# Designing a nanobody against an HPr phosphocarrier protein

The target is an HPr family phosphocarrier protein from Eubacteriales: MLEFKVLLNMIEDAKKFVSIASKYNMDIIARNPKSIYEVDASSIMGMFSLDLSDPIIITTNNDELGRKFKTEVKKYIVH

The starting binder is a nanobody, numbered sequentially along its chain: QVQLQESGGGLVQAGGSLRLSCAASGTNFIIIFAGWYRQAPGKERELVASINIAGITNYADSVKGRFTISRDNAKNTVYLQMNSLKPEDTAVYYCAVLTVNSLNPDDYYDYWGQGTQVTVSS

Predicted structure:
Amino acid sequence: MLEFKVLLNMIEDAKKFVSIASKYNMDIIARNPKSIYEVDASSIMGMFSLDLSDPIIITTNNDELGRKFKTEVKKYIVH
Amino acid sequence: QVQLQESGGGLVQAGGSLRLSCAASGTNFIIIFAGWYRQAPGKERELVASINIAGITNYADSVKGRFTISRDNAKNTVYLQMNSLKPEDTAVYYCAVLTVNSLNPDDYYDYWGQGTQVTVSS
């Protein structure tokens, strides 16, 4: 199980992130910090229901695919 | 499938107010993100204000405290209230929306308004 933060504060970044997430056959979960509200990162409607002005937390349930996904989205990763 | 109609632009003196409207019409759509963008001559288009499906708003630093974005979901209309206008706010203002198909929410589309001129005289 991988966990990392991304910043998607531009609409085109969020759209691209969703497009990338949709390519993976695994659960990719997104949430705002300090929130129990989770959304599917492959859902455009779900992602745009979050506050994207701040970094969000990404969790994957497959370590092999999760590492590949993390590499593909590395430009959005923040600490 | 979705048409946007912008209104409310015009000429106003500095310190004045304008309210822009962006009415979306069509069938089987949900606005999940809406933004007002502006472009002054010789400059790049910039995001001024946005609102998402949850009602979360964001503003450019240059307009915080002066501009307010809102939406009326029953009318599928997005508003930009612009107060304390400055000559620097002079630009063409564009409404943009991101929609999903209400029958298939994995289908999403961008739509842009035609632009409305806002001119603030000193």

The structures and binding effects described here are plausible, but all are computed predictions and none is measured.

Trial 1. L98F/V100F/Y108R alters three CDR3 residues of the starting design, the first incumbent. L98 rests against target I11, I44 and F48, V100 against target M45, and Y108 against target K15 and I44. The variant is predicted to bind the target far worse. No reliable pose emerges. The phenylalanines may crowd the hydrophobic surface, and arginine may repel target K15.

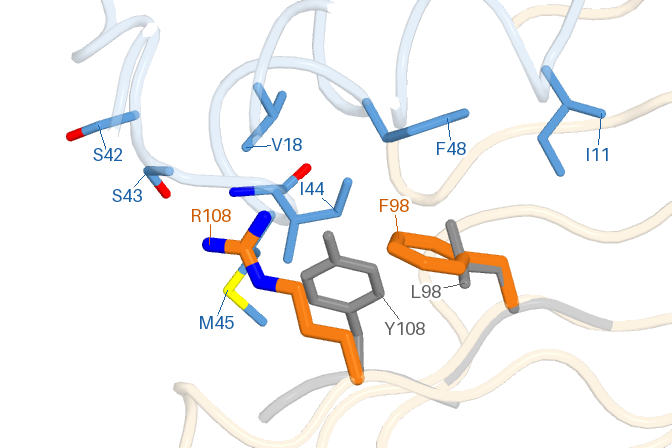
L98F and Y108R overlaid on the earlier pose near target I11, I44 and F48, with old side chains gray, new ones orange and target residues blue. Throughout, dashed lines are the polar contacts of just the one model drawn; the text counts only contacts that most of the models share.

Trial 2. Y108F removes only the hydroxyl from the ring lying against target K15 and I44. It leaves the binder's predicted hold looser than the incumbent's. The placement becomes uncertain, and the contacts do not explain why, since the tyrosine shows no hydrogen bond to the target.

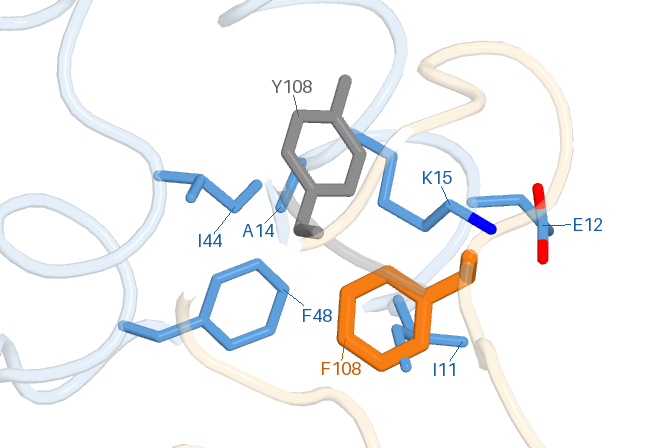
Y108F overlaid on the earlier pose near target K15 and I44.

Trial 3. I30L/N52Q/Y108V changes Y108 along with I30, a CDR1 residue with no lasting target contact, and N52, which touches target F48 and hydrogen-bonds from CDR2 to the backbone of target F48 and L50. The combination is predicted to weaken binding. The model cannot settle on a pose. Glutamine keeps the amide, but its extra carbon may misalign those bonds.

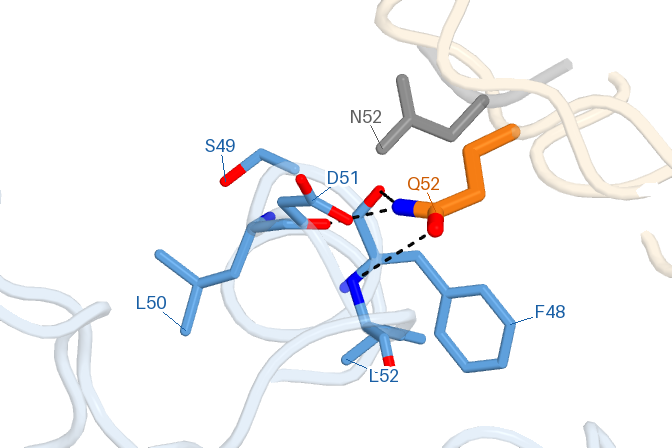
N52Q beside target F48, S49 and L50.

Trial 4. I32V/L98R/D110R shortens I32, which contacts target I44, M45 and F48, and replaces both L98 and D110. The latter forms a salt bridge with target K15 while sitting near the like-charged target E12. The variant behaves in the model as a badly compromised binder. Its pose is unresolved. Likely costs are a charge among hydrophobic residues and repulsion in place of the salt bridge.

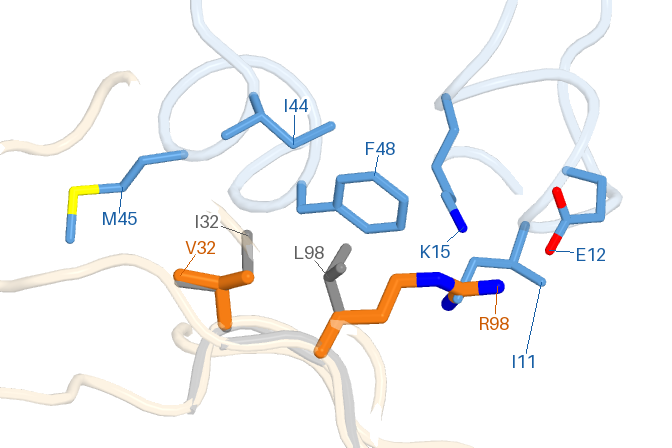
L98R and I32V overlaid on the earlier pose near target I11, I44 and F48.

Trial 5. F33S/L98I/V100A replaces the CDR1 ring that meets target I11 and F48, reshapes the leucine sharing those partners, and trims the valine on target M45. This variant is expected to bind far worse. No dependable arrangement is found, perhaps because serine and alanine leave too much greasy surface uncovered.

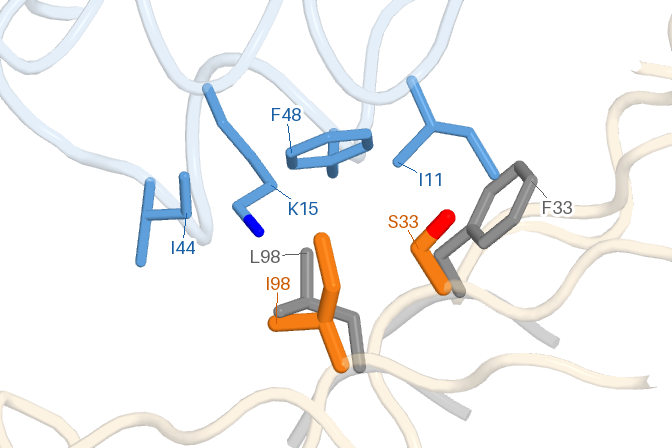
L98I and F33S near target I11, I44 and F48.

Trial 6. F33Y adds a hydroxyl to the ring against target I11 and F48. It leaves the computed hold about as it was, and the incumbent stays. Tyrosine keeps both contacts, suggesting that the ring does the work and the hydroxyl is simply tolerated.

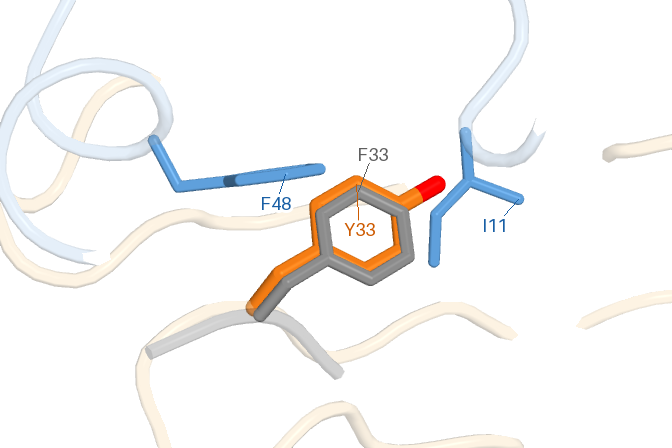
F33Y beside target I11 and F48.

Trial 7. I32A/F33Y/Y109S combines that tyrosine with a cut to I32, the partner of target I44, M45 and F48, and a change at Y109, which has no persistent target contact. The set weakens predicted binding. A32 only grazes target F48, while Y33 keeps its partners and S109 finds none. Since F33Y alone is neutral, lost packing at binder position 32 is the likeliest cause, though Y109S may contribute.

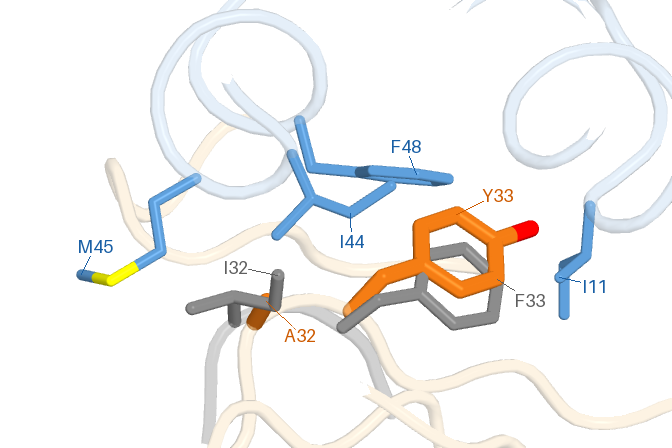
F33Y and I32A near target I11, I44, M45 and F48.

Trial 8. N52R/I53K/I56L reworks CDR2, where N52 bonds to the target backbone, I53 touches target M45 and S49, and I56 touches target D51. The variant is modelled as a severely compromised binder. It has no trustworthy pose. Two long, charged side chains may fit poorly where a compact amide and a hydrophobic residue sit close to the target.

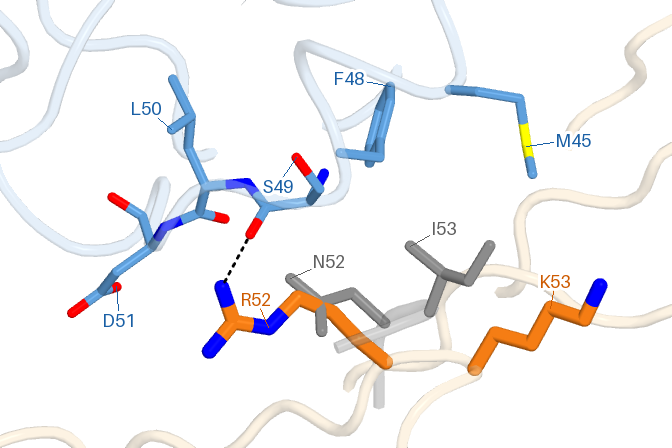
N52R and I53K near target M45 and F48 through D51.

Trial 9. F33Y/L98G/Y108W modifies the ring on target I11 and F48, removes the leucine side chain touching target I11, I44 and F48, and enlarges the ring beside target K15. The variant is predicted to bind much worse. Its position on the target is uncertain. With F33Y tolerated alone, suspicion falls on a cavity at binder position 98, extra bulk at 108, or both.

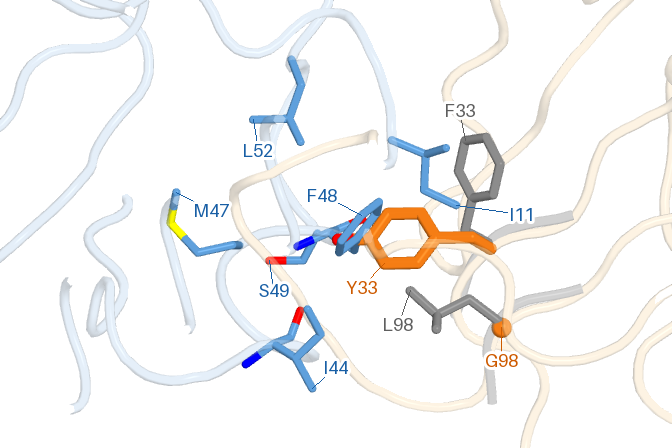
L98G and F33Y overlaid on the earlier pose near target I11, I44 and F48.

Trial 10. F33L/N52R/I53P replaces the ring on target I11 and F48, the backbone-bonding asparagine, and the isoleucine on target M45 and S49. It leaves the expected hold far looser. No clear pose is obtained. Arginine may disrupt the backbone bonds and proline may distort CDR2, but their effects cannot be separated from losing the ring.

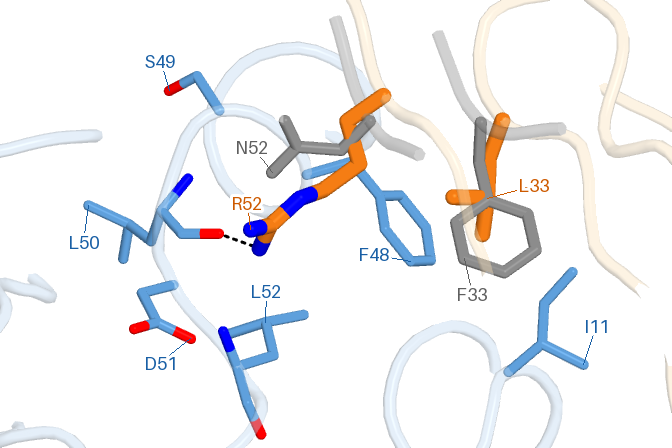
N52R and F33L near target I11, F48 and L50.

Trial 11. F33E/Y108V/D110T changes the partner of target I11 and F48, the tyrosine on target K15 and I44, and the aspartate paired with target K15. The mutations greatly weaken predicted binding. The model offers no firm placement. Burying glutamate against hydrophobic residues is probably costly, and threonine cannot form a salt bridge.

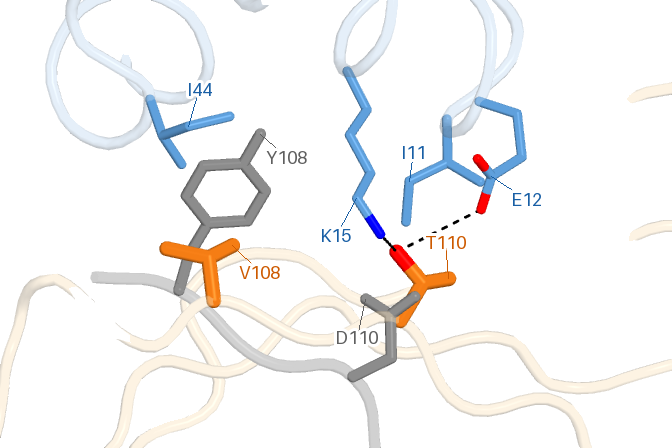
D110T and Y108V near target E12, K15 and I44.

Trial 12. Y108G removes the whole side chain lying against target K15 and I44. The variant behaves in the prediction as a greatly improved binder and becomes the incumbent. The backbone of G108 now hydrogen-bonds to target K15, as do binder S102 and the backbone of binder N104. Binder L98 trades target I44 for K15, and binder D110 no longer sits close to target E12. Glycine's small size and flexibility probably let CDR3 gather around the lysine, which a phenylalanine would still obstruct.

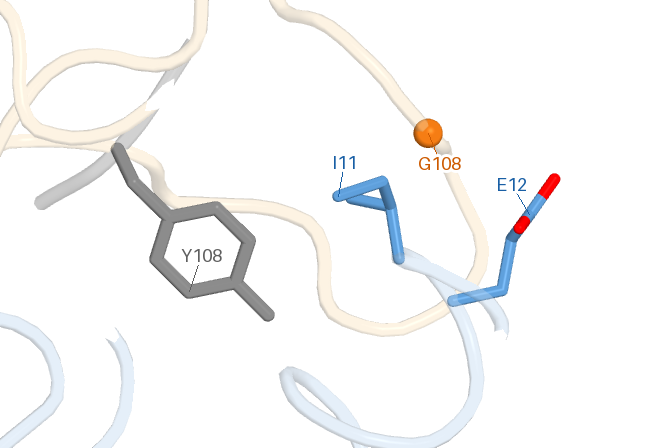
Y108G near target I11 and E12, with the old binder overlaid on the new pose.

Trial 13. N52F/S102Y/D110E, made on the Y108G incumbent, changes the asparagine bonded to the target backbone and two partners of target K15: the hydrogen-bonding S102 and the salt-bridging D110. The variant is predicted to bind far worse. No convincing pose results. Phenylalanine's side chain cannot make the amide's bonds, and the larger residues may disturb the fit around the lysine.

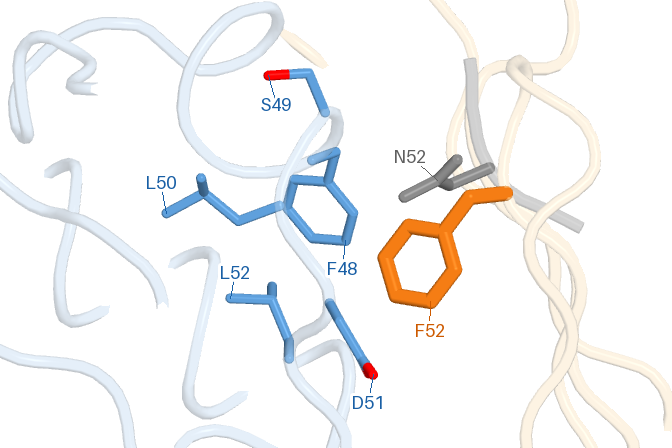
N52F beside target F48, S49 and L50.

Trial 14. L98M substitutes an unbranched side chain for the leucine now touching target I11, K15 and F48. It leaves the modelled hold looser than the incumbent's. Methionine keeps target K15 and F48 but exchanges target I11 for I44. In this pose, giving up I11 may cost more than reaching I44 returns.

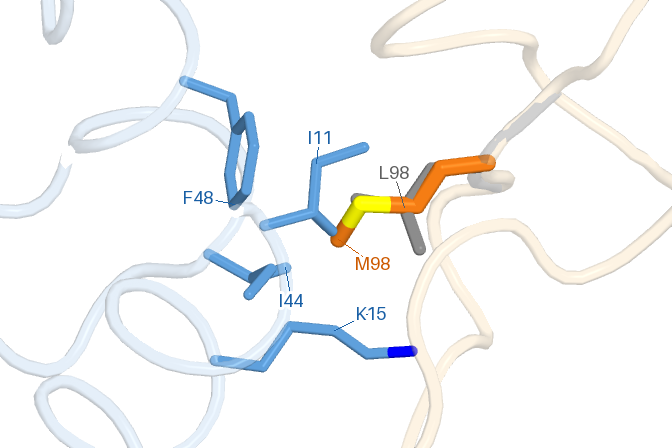
L98M among target I11, K15, I44 and F48.

Trial 15. I30Q/A54W/D107S alters I30, which now contacts target M45, A54, which rests on target S49, and D107, whose backbone bonds to target K15. The set sharply weakens computed binding. S107 adds a hydrogen bond to target K15, binder D106 gains a salt bridge with target K16, and W54 stays on target S49. However, Q30 and binder I53 largely lose target M45, while binder I32 and N52 lose target F48. The polar gains apparently cannot repay the lost packing.

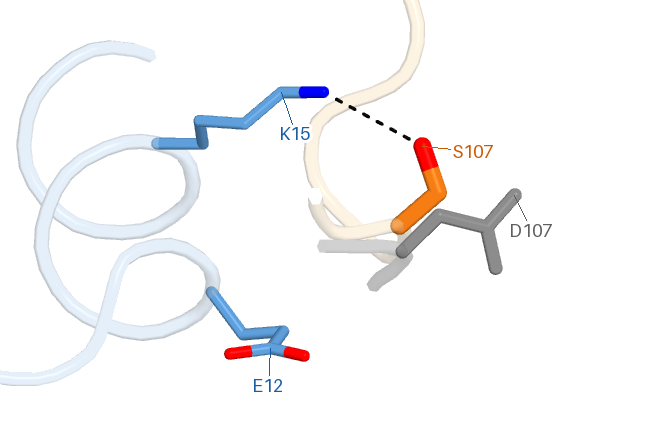
D107S near target E12 and K15.

Trial 16. F33Y/N58D/P105L changes the ring on target I11 and F48, an asparagine hydrogen-bonded to target S53, and a CDR3 proline against target K16 and S19. The variant is expected to be a heavily compromised binder. Y33 keeps its contacts, but D58 hardly reaches target S53, L105 moves to target K15 and S19, and binder L98 loses target I11. The lost hydrogen bond and a less constrained CDR3 are both possible causes.

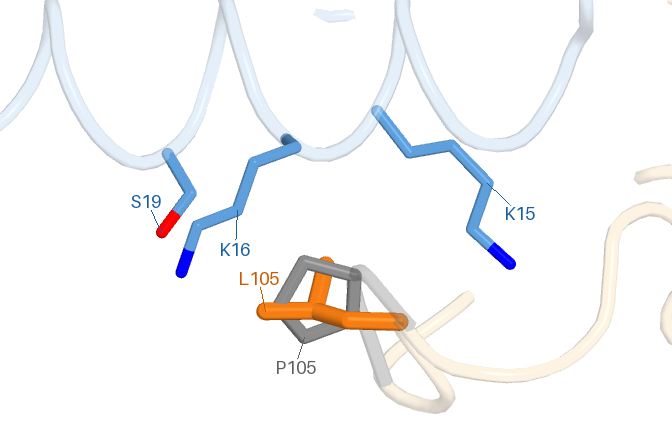
P105L near target K15, K16 and S19.

Trial 17. I32F/N58P/S102D enlarges I32, now against target I44 and F48, and replaces the residues hydrogen-bonded to target S53 and K15. The variant is predicted to bind better and becomes the incumbent. The pose shifts: F32 adds target M45, P58 meets target L50 and D51, and D102 bonds to target K15 through its backbone. Binder F33 and L47 reach target L52, and framework Y37 bonds to the backbone of target N9. Binder I30 loses target M45, and binder N52 loses its F48 packing and L50 bond. Broader coverage may outweigh these losses, but no single mutation can be credited.

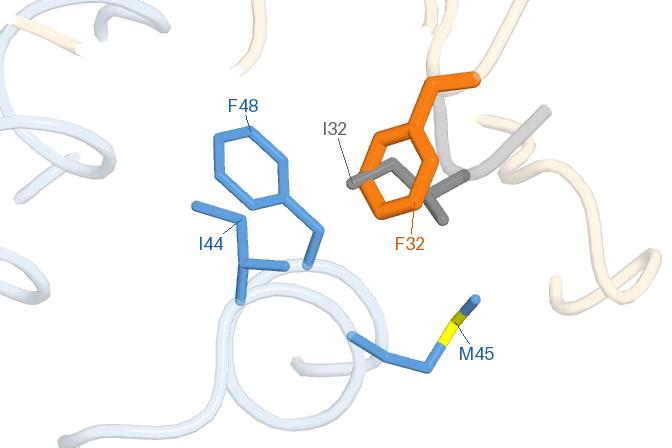
I32F beside target I44, M45 and F48.

Trial 18. F32I/Y59F/P105L restores isoleucine where F32 spans target I44, M45 and F48. It also changes Y59, which brushes target D51 and S53, and P105, now against target K15 and S19. It leaves the predicted hold far looser. In a shifted pose, I32 loses target I44, F59 has no stable partner, and L105 only skims target K15 and I44. Binder F33 and L47 release target L52. Binder N52 gains bonds to the target backbone and P58 reaches target S53, but these apparently do not offset the thinner packing.

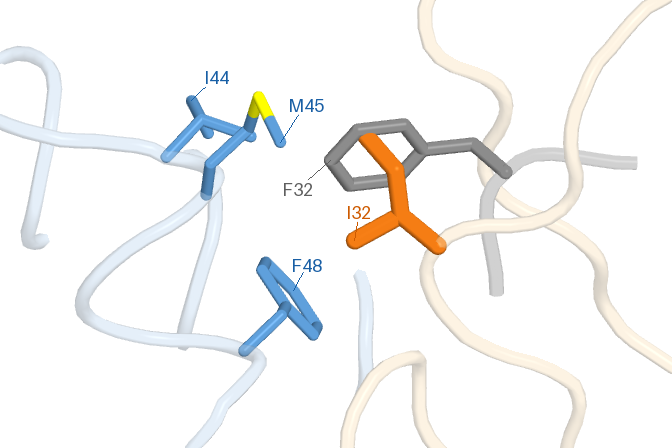
F32I near target I44, M45 and F48.

Trial 19. F32I/L98M/P105F makes the same reversion, replaces the leucine on target I11, K15 and F48, and puts an aromatic ring in place of the proline on target K15 and S19. The combination improves predicted binding and becomes the incumbent. As the pose shifts, I32 keeps target M45 and F48, M98 retains all the leucine's partners, and F105 lands on target M45. Binder Y37 and N52 gain bonds to the backbone of target I11 and S49, respectively, while binder I53 leaves target M45 and binder F33 and L47 leave target L52. Methionine keeps I11 here, unlike in trial 14, so its value probably depends on its surroundings. The new ring may also help, but no mutation is isolated.

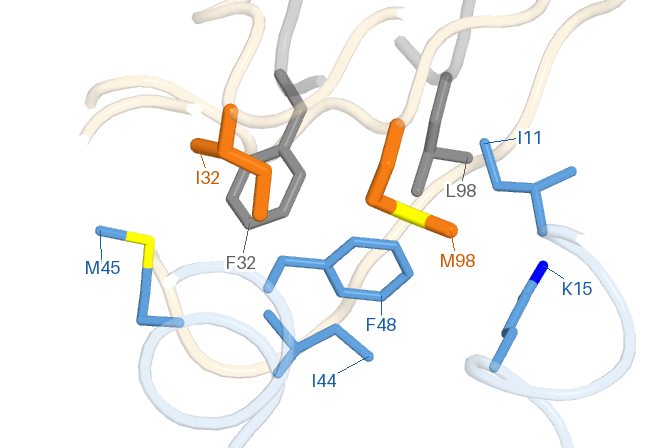
L98M and F32I among target I11, K15, I44, M45 and F48.

This last incumbent is the best design overall. It carries N58P/L98M/S102D/P105F/Y108G, has a confidently modelled interface, and is predicted to bind far better than the start: QVQLQESGGGLVQAGGSLRLSCAASGTNFIIIFAGWYRQAPGKERELVASINIAGITPYADSVKGRFTISRDNAKNTVYLQMNSLKPEDTAVYYCAVMTVNDLNFDDGYDYWGQGTQVTVSS

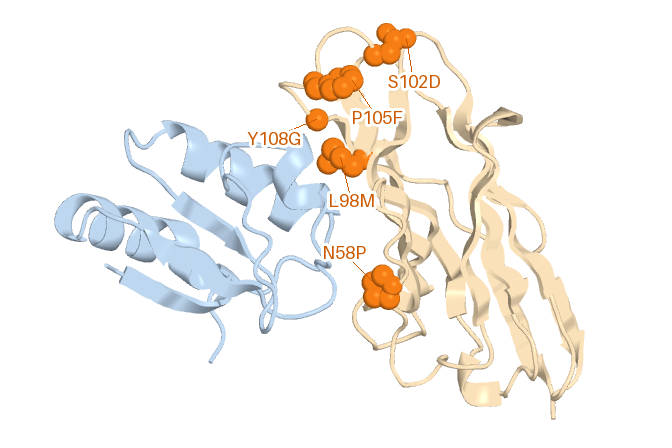
The final complex, with the target pale blue, the binder pale orange and side chains that differ from the start as orange spheres.

The predictions favor hydrophobic cover over target I11, M45 and F48. The binder supplies it with isoleucine or phenylalanine at 32, an aromatic ring at 33, leucine or methionine at 98 depending on the pose, and V100 and F105 on target M45.

Around that patch, they favor keeping binder N52 as a compact amide bonded to the backbone of target F48 through L50, and D110 as the acidic partner of target K15. Glycine at binder position 108 is the only improvement shown by a single mutation, probably because it makes room around that lysine. In the final model, binder I56 and P58 cover target D51, while framework Y37, L47 and W112 extend the interface to target N9 through E12 and S53.

The predictions argue against charged or very small residues at binder positions 32, 33 and 98, longer side chains at 52, and trading hydrophobic packing for peripheral polar contacts. Most of these warnings come from combined mutations, so they are less certain for any one position.